The target is a YCII-related domain-containing protein from Chitinophaga: MQEFILLIWQDDTLLSDDQQQARSKQLSRWIRDLSQQQLFVTAHTFWDYGYTVTGEANRPLRNINPIRGNMQISGYMIVLAKSIQEATSLAKAYPGINFGAEVEVRELRRS

The starting design is a 64-residue minibinder: DIRQATRTLDNGFTLYINYYDDGDGSTVFVAAFDPDDNLYGFEFDADDVDDEDDVVRRVARLLQ

The predicted pose of the binder on its target:
Amino acid sequence: MQEFILLIWQDDTLLSDDQQQARSKQLSRWIRDLSQQQLFVTAHTFWDYGYTVTGEANRPLRNINPIRGNMQISGYMIVLAKSIQEATSLAKAYPGINFGAEVEVRELRRS
Amino acid sequence: DIRQATRTLDNGFTLYINYYDDGDGSTVFVAAFDPDDNLYGFEFDADDVDDEDDVVRRVARLLQ
């Protein structure tokens, strides 16, 4: 089993309160299902702002708006899978996709 | 390495306990589900907990 990070990009500005509640309920069930299969490791949500630091400007840029249009990075999850193809299949079932989220799947390197 | 355990509280919560070592340190993440499937997350430094029973007691206290 390898470790994969799922980076979650969302635009909540288009969701009603009811849609956000529905998404949260579906997310809880998805996480419980992964936990029952011993495939869920951890998750964290981010605050809605951050900084981009580069080597050119000597100053970090506060990124109030997301790089991808109205999408903001909102958090991450770590899951277990036998391959990136399997991790991507788990991510396809992530409920937030039905509410406009995008999921970036990356394998974590072991030192 | 990752080790996973499942525990149940008297109040109906189910705890999925994940022990995670990312090479920099060890953490314990708990996904706690109430009977209505509402999810609550908790994280501990593995060095701050004595054992799995201690994890369960800490989560139970925080859920009060």
């Amino acid at each position: 089993m390898q470790e994969f990070i799922l980076l979650i990009w969302q635009d909540d500005t288009l969701l009603s309160d009811d849609q956000q509640q529905a998404r949260s309920k579906q997310l809880s069930r998805w996480i419980r299902d992964l936990s029952q299969q011993q495939l869920f490791v951890t998750a964290h949500t981010f605050w809605d702002y951050g900084y981009t630091v580069t080597g050119e400007a000597n100053r970090p840029l506060r990124n109030i708006n997301p790089i991808r249009g109205n999408m903001q990075i909102s958090g991450y999850m770590i899951v277990l899978a036998k391959s990136i193809q399997e991790a991507t299949s788990l991510a396809k079932a992530y409920p937030g996709i039905n509410f406009g989220a995008e999921v970036e799947v990356r394998e974590l390197r072991r030192s | 390495d990752i080790r996973q355990a499942t525990r149940t509280l008297d109040n109906g919560f189910t705890l999925y306990i994940n022990y995670y070592d990312d090479g920099d340190g060890s953490t314990v993440f708990v996904a706690a589900f109430d009977p209505d499937d509402n999810l609550y997350g908790f994280e501990f430094d593995a060095d701050d907990v004595d054992d799995e029973d201690d994890v369960v007691r800490r989560v139970a206290r925080l859920l009060q």

The target site combines a helical stretch (S28, R29, I31, R32, S35, Q36), strand residues (E3, V41, T42, A43, H44, L80) and loop residues (Q38, F40, L108, R110, S111). The binder faces it with side chains from four strands. Every structure and change in binding described here is a computational prediction, not an experimental observation. Each round mutates the parent, the best design so far, and is judged against it. Mutated positions always belong to the binder.

Round 1 changes Y to F at position 16, D to P at 37 and L to F at 39. Y16 rests on the target's S35 and Q36, D37 forms a salt bridge with its R32, and L39 lies against its S28 and I31. The set is expected to hurt badly, and the parent stays. No reliable complex emerges. Proline removes a charge and a backbone NH, which could disturb the strand, but the three effects cannot be separated.

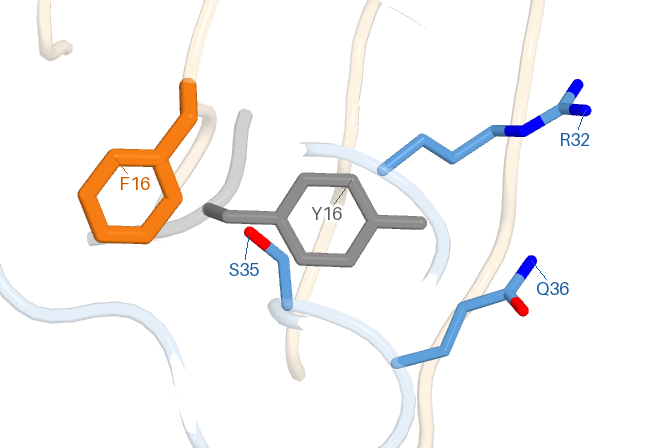
Y to F at position 16 near the target's R32, S35 and Q36, with the old side chain gray, the new one orange and target residues blue. Throughout, dashed lines are the polar contacts of just the one model drawn; the text follows the consensus of the predictions, so the two can differ.

Round 2 changes Y to F at position 16, beside the target's S35 and Q36, and G to L at 41, which has no steady contact. This pair is expected to help, and the variant becomes the parent. F16 keeps both neighbors, while L41 reaches the target's F40 and A43, and the binder's A31 also meets F40. Leucine probably covers nonpolar surface that glycine left open, though neither mutation is tested alone.

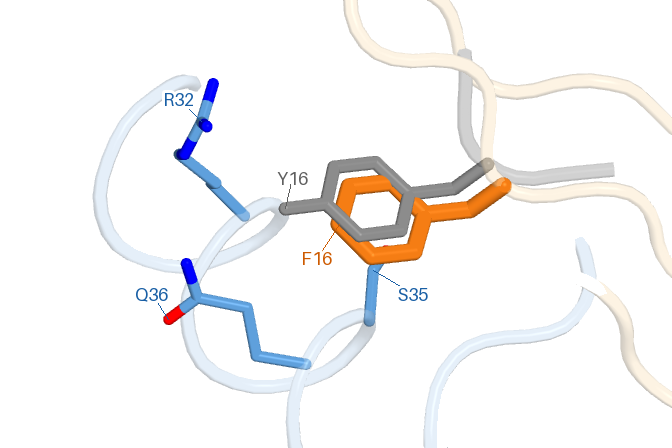
Y to F at position 16, with the target's R32, S35 and Q36.

Round 3 changes F to I at position 16, D to R at 36 and E to D at 43. F16 covers the target's S35 and Q36, the backbone of D36 hydrogen-bonds to its K25, and E43 grazes its H44. Binding is expected to suffer greatly. The K25 bond survives, but I16 loses Q36 and D43 has no steady partner. Shorter reach may be the problem, as may a new positive charge near the target's lysine.

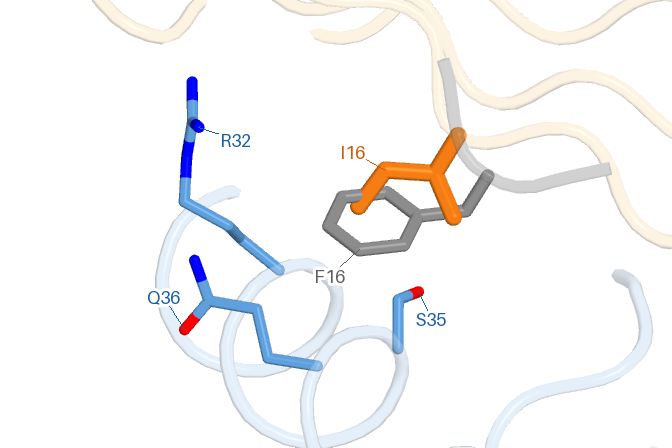
F to I at position 16, with the target's R32, S35 and Q36.

Round 4 changes D to S at position 1, I to V at 2 and T to E at 14. D1 brushes the target's R110, I2 sits against its E3, V41 and L80, and T14 now only skims its R32. The mutations are expected to help, and all three pass into a new parent. S1 remains peripheral and V2 keeps only L80, but E14 forms a salt bridge with R32. That charge pair is a plausible source of the gain, along with a hydrogen bond regained between the binder's E43 and the target's H44.

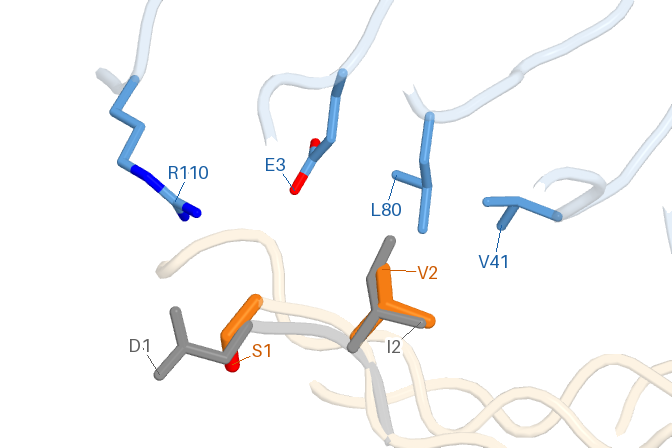
I to V at position 2 and D to S at 1, with the target's E3, V41, L80 and R110.

Round 5 changes F to H at position 29 and F to Q at 33. F29 lies on the target's V41 and T42, and F33 on its I31 and R32. A large loss of binding is expected, and the complex cannot be modelled with confidence. Both replacements are more polar, so they probably cover these nonpolar patches poorly.

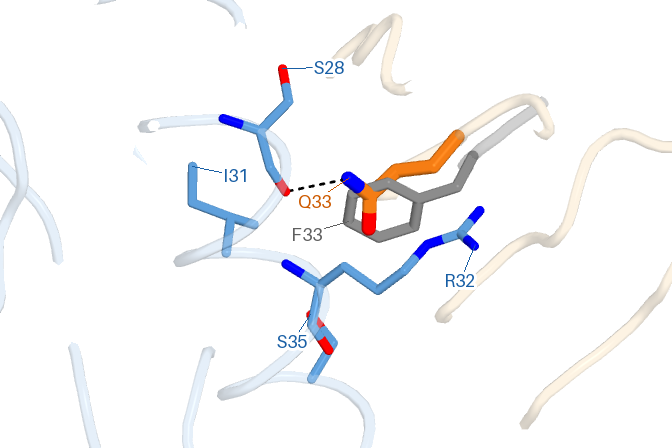
F to Q at position 33, with the target's S28, I31, R32 and S35.

Round 6 changes Q to D at position 4 and L to V at 41. Q4 touches the target's Q38 and hydrogen-bonds to its backbone, while L41 meets its F40 and A43. These are expected to hurt considerably. D4 still bonds to Q38, and V41 of the binder keeps F40 but trades A43 for T42. The binder's V2 and N18 also lose contact with the target's L80 and V41, respectively, suggesting that the shorter side chains shift the fit.

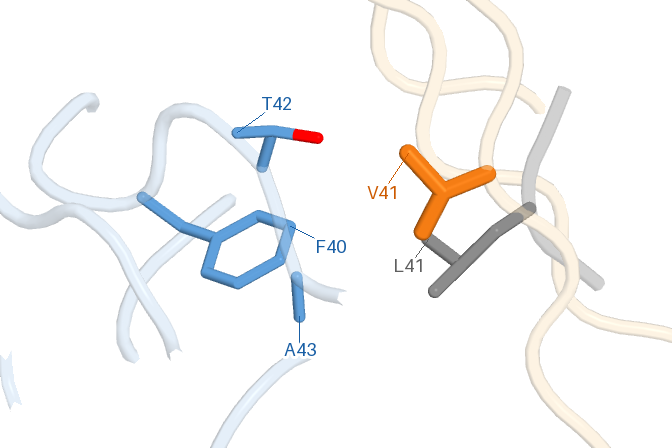
L to V at position 41, with the target's F40, T42 and A43.

Round 7 changes S to T at position 1, which grazes the target's E3 and R110, and F to E at 33, which covers its I31 and R32. The pair is expected to hurt severely, leaving no trustworthy binding pose. Glutamate might seem a good partner for R32, but it would also put a charge against I31, which is the likelier cause.

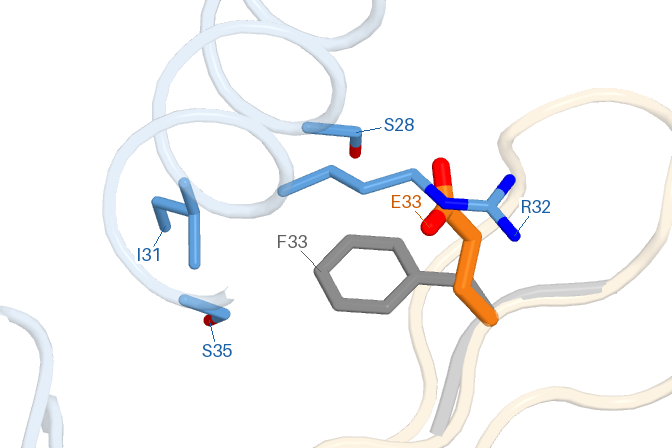
F to E at position 33, overlaid on the parent's pose, with the target's S28, I31, R32 and S35.

Round 8 changes F to A at position 16, D to E at 24 and F to L at 33. The two rings span the target's helix, F16 at S35 and Q36 and F33 at I31 and R32, while D24 has no steady contact. Much weaker binding is expected, and the binder's placement becomes uncertain. Shrinking both rings probably removes too much surface from the helix.

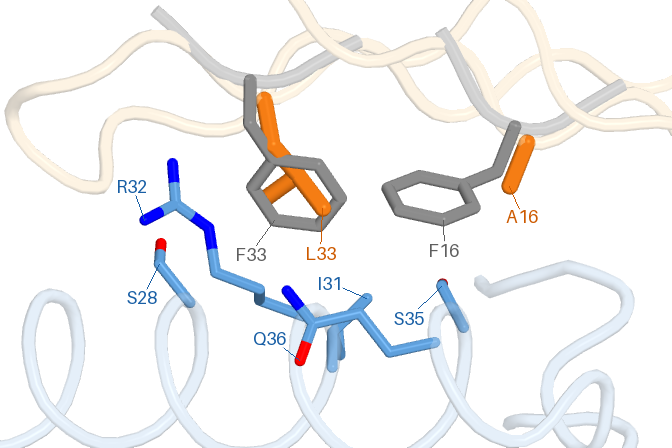
F to L at position 33 and F to A at 16, with the target's S28, I31, R32, S35 and Q36.

Round 9 changes Q to D at position 4, F to H at 16 and L to E at 41. On the target, the old residues touch Q38, the S35 and Q36 pair, and the F40 and A43 pair, respectively. This combination is expected to do serious harm, and it yields no dependable complex. A charge next to F40 may be costly, since burying it means stripping away its water.

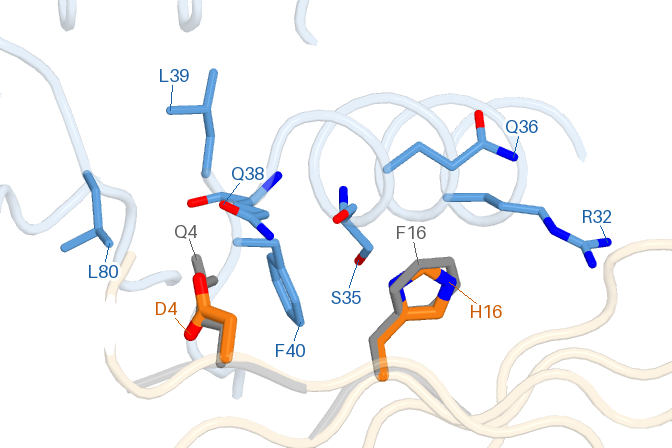
Q to D at position 4 and F to H at 16, overlaid on the parent's pose, with target residues including S35, Q36 and Q38.

Round 10 changes F to L at position 33, over the target's I31 and R32, and E to L at 43, which hydrogen-bonds to its H44. Together they are expected to hurt a great deal. L33 touches S28 and R32 but misses I31, L43 cannot make the side-chain bond to H44, and the binder's L41 slips off F40. Being nonpolar may not be enough at position 33 without the ring's breadth.

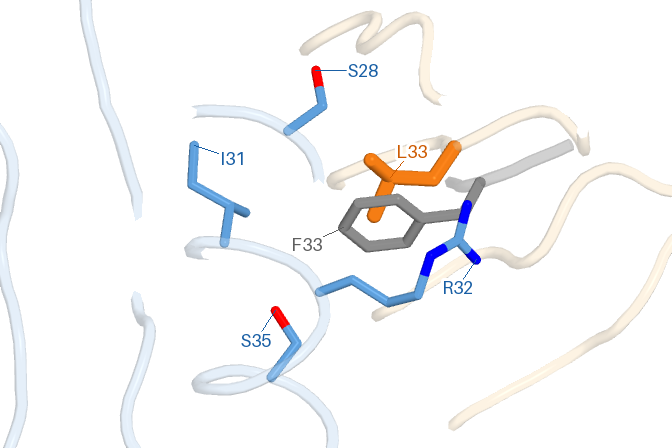
F to L at position 33, with the target's S28, I31, R32 and S35.

Round 11 changes D to L at position 22, F to D at 33 and L to H at 39. D22 brushes the target's S111, and F33 and L39 share its I31, with F33 also on R32. The expected effect is strongly harmful, and no convincing pose is found. Both mutated partners of I31 become polar, which probably undermines that hydrophobic contact.

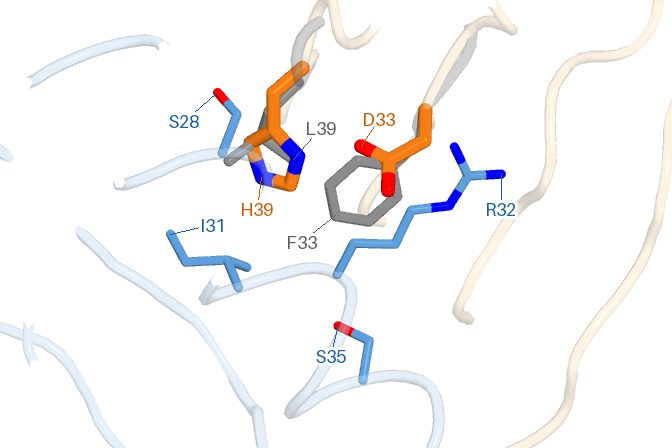
F to D at position 33 and L to H at 39, overlaid on the parent's pose, with the target's S28, I31, R32 and S35.

Round 12 changes V to N at position 2, Q to S at 4 and Y to R at 20. V2 touches the target's L80, Q4 bonds to the backbone of its Q38, and Y20 hydrogen-bonds to its E3 while resting on E3 and V41. The trio is expected to help and is carried forward as the parent. N2 keeps L80 and adds a hydrogen bond to E3, while R20 forms a salt bridge with E3. S4 still touches Q38 without the bond. Giving the acidic E3 two complementary partners probably outweighs the lost contacts.

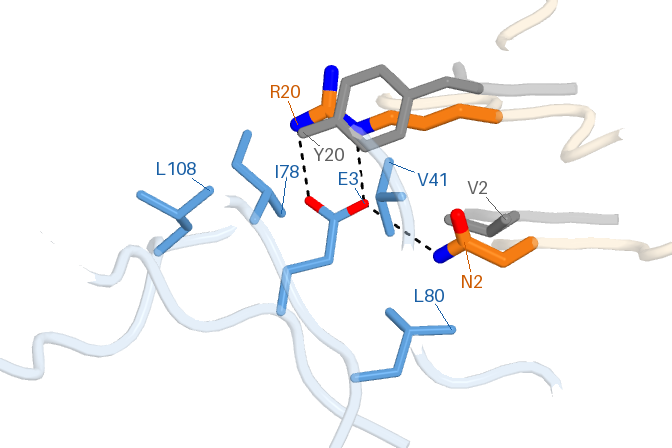
Y to R at position 20 and V to N at 2, with target residues including E3, V41 and L80.

Round 13 changes E to D at position 14, N to G at 38 and L to Q at 39. E14 pairs with the target's R32, N38 has no steady partner, and L39 touches the target's I31. This is expected to hurt heavily, with no reliable pose to inspect. Glycine may loosen the strand just where glutamine weakens the nonpolar contact with I31.

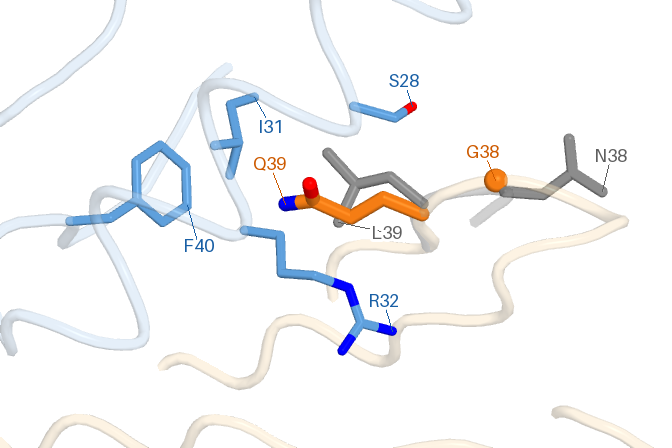
L to Q at position 39 and N to G at 38, overlaid on the parent's pose, with the target's S28, I31, R32 and F40.

Round 14 changes F to Y at position 33 and L to M at 39. F33 now covers the target's S28, I31 and R32, and L39 adjoins I31. The two are expected to hurt substantially. Yet Y33 retains I31 and R32, exchanging S28 for a hydrogen bond to S35, and M39 keeps I31 and adds the target's F40. The contacts do not explain this result.

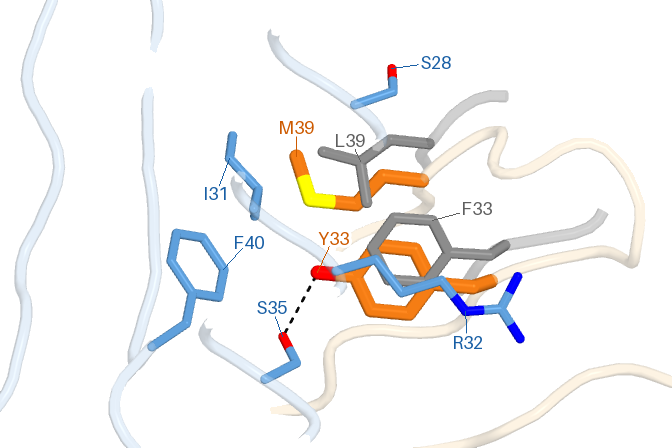
F to Y at position 33 and L to M at 39, with the target's S28, I31, R32, S35 and F40.

Round 15 changes N to M at position 2, R to M at 20 and L to T at 41. N2 and R20 both bond to the target's E3, N2 also touches its L80, and L41 lies on its F40 and A43. The variant is expected to hurt binding, though more moderately. Both methionines settle on the target's V41, with M20 also on T42, and T41 has no steady contact. The new packing apparently cannot repay the losses at E3 and F40.

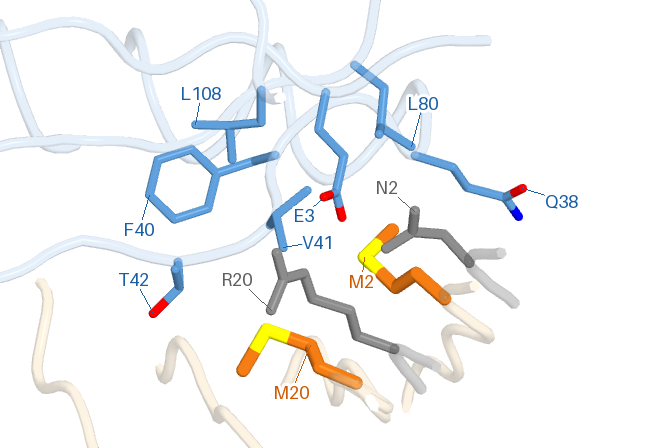
N to M at position 2 and R to M at 20, with target residues including E3, V41, T42 and L80.

Round 16 changes E to S at position 14, R to K at 20 and L to R at 41. E14 and R20 form salt bridges with the target's R32 and E3, respectively, and L41 covers its F40 and A43. A steep drop in binding is expected. K20 preserves its bridge, but S14 offers R32 only a hydrogen bond, and R41 bonds to the backbone of A43 while abandoning F40. Positions 14 and 41 are therefore the likelier causes.

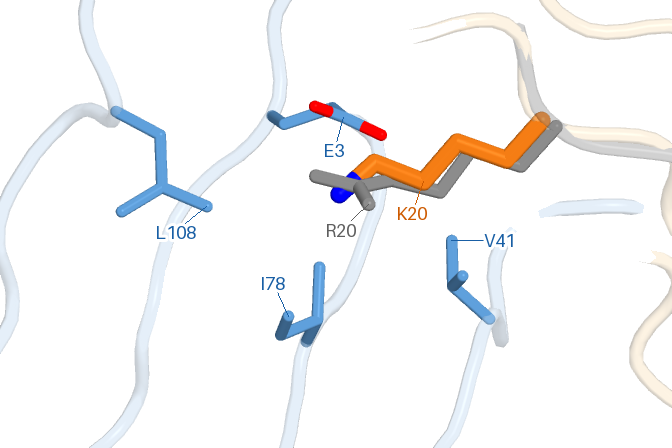
R to K at position 20, with the target's E3, V41, I78 and L108.

Round 17 changes R to Y at position 20, the salt-bridge partner of the target's E3, and N to H at 38, which has no steady contact. These mutations are expected to hurt markedly. Y20 rests on the target's E3 and V41 without bonding, and the binder's N2 loses its bond to E3 too. H38 finds no partner, so the loss probably comes from E3, although an effect on the binder's fold is possible.

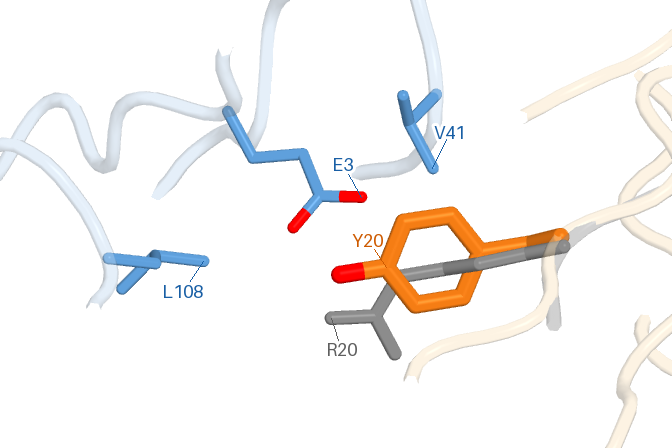
R to Y at position 20, with the target's E3, V41 and L108.

Round 18 changes F to Y at position 29, A to G at 31 and L to E at 41. F29 sits on the target's V41 and T42, A31 on its F40, and L41 on its F40 and A43. The changes are expected to be very damaging. Y29 shifts to F40 and T42, G31 loses contact, and E41 only grazes A43. The tyrosine seemingly cannot replace the nonpolar cover that alanine and leucine gave F40.

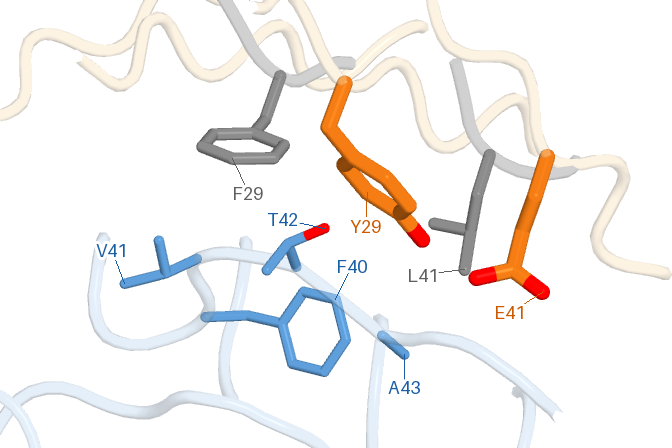
F to Y at position 29 and L to E at 41, with the target's F40, V41, T42 and A43.

Round 19 changes E to D at position 14, D to H at 37 and E to K at 43. E14 pairs with the target's R32, and E43 bonds to its H44. D37 bridges both of its arginines, R29 and R32, and bonds to its S28 through the backbone. The set is expected to hurt sharply. D14 retains the salt bridge, but H37 merely brushes S28 and R32, and K43 has no steady contact. Removing the acids at 37 and 43 is the probable cause.

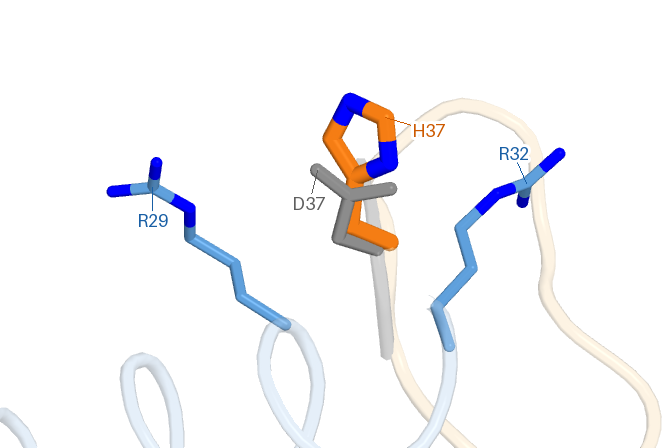
D to H at position 37, with the target's R29 and R32.

The best design overall is the parent from round 12, which also carries the gains of rounds 2 and 4. It has a confidently modelled interface and is expected to bind far better than the start: SNRSATRTLDNGFELFINYRDDGDGSTVFVAAFDPDDNLYLFEFDADDVDDEDDVVRRVARLLQ

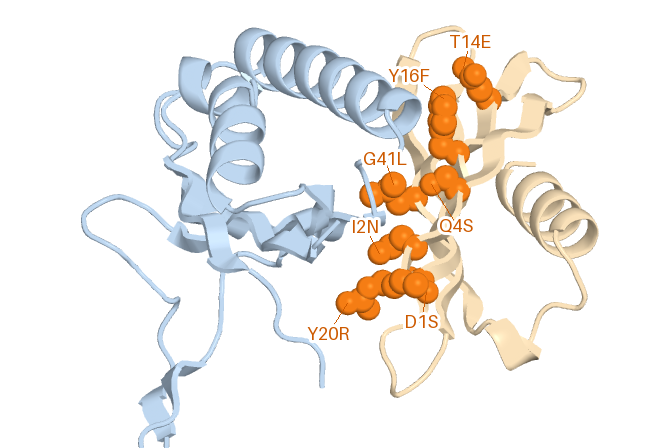
The whole final complex, with the target pale blue, the binder pale orange and the side chains that differ from the start as orange spheres.

The predictions favor a nonpolar center edged with matched charges, although mutations always came in groups, so each preference is an inference. On the binder, F33 and L39 cover the target's I31, and F16 lies over its S35 and Q36. The binder's F29 meets the target's V41 and T42, while A31 and L41 cover its F40. Every variant that replaced F33 is predicted to be far worse, even with leucine or tyrosine, and no replacement of L41 appears in an improved design.

Around that center, the predictions favor acids at binder positions 14 and 37 for the target's R32 and R29, and glutamate at 43 for its H44. The target's E3 is best served by a positive side chain at 20 and a hydrogen-bond donor at 2, here arginine and asparagine. They disfavor shrinking the central side chains, placing polar or charged groups against the target's I31 and F40, and giving up salt bridges for extra packing.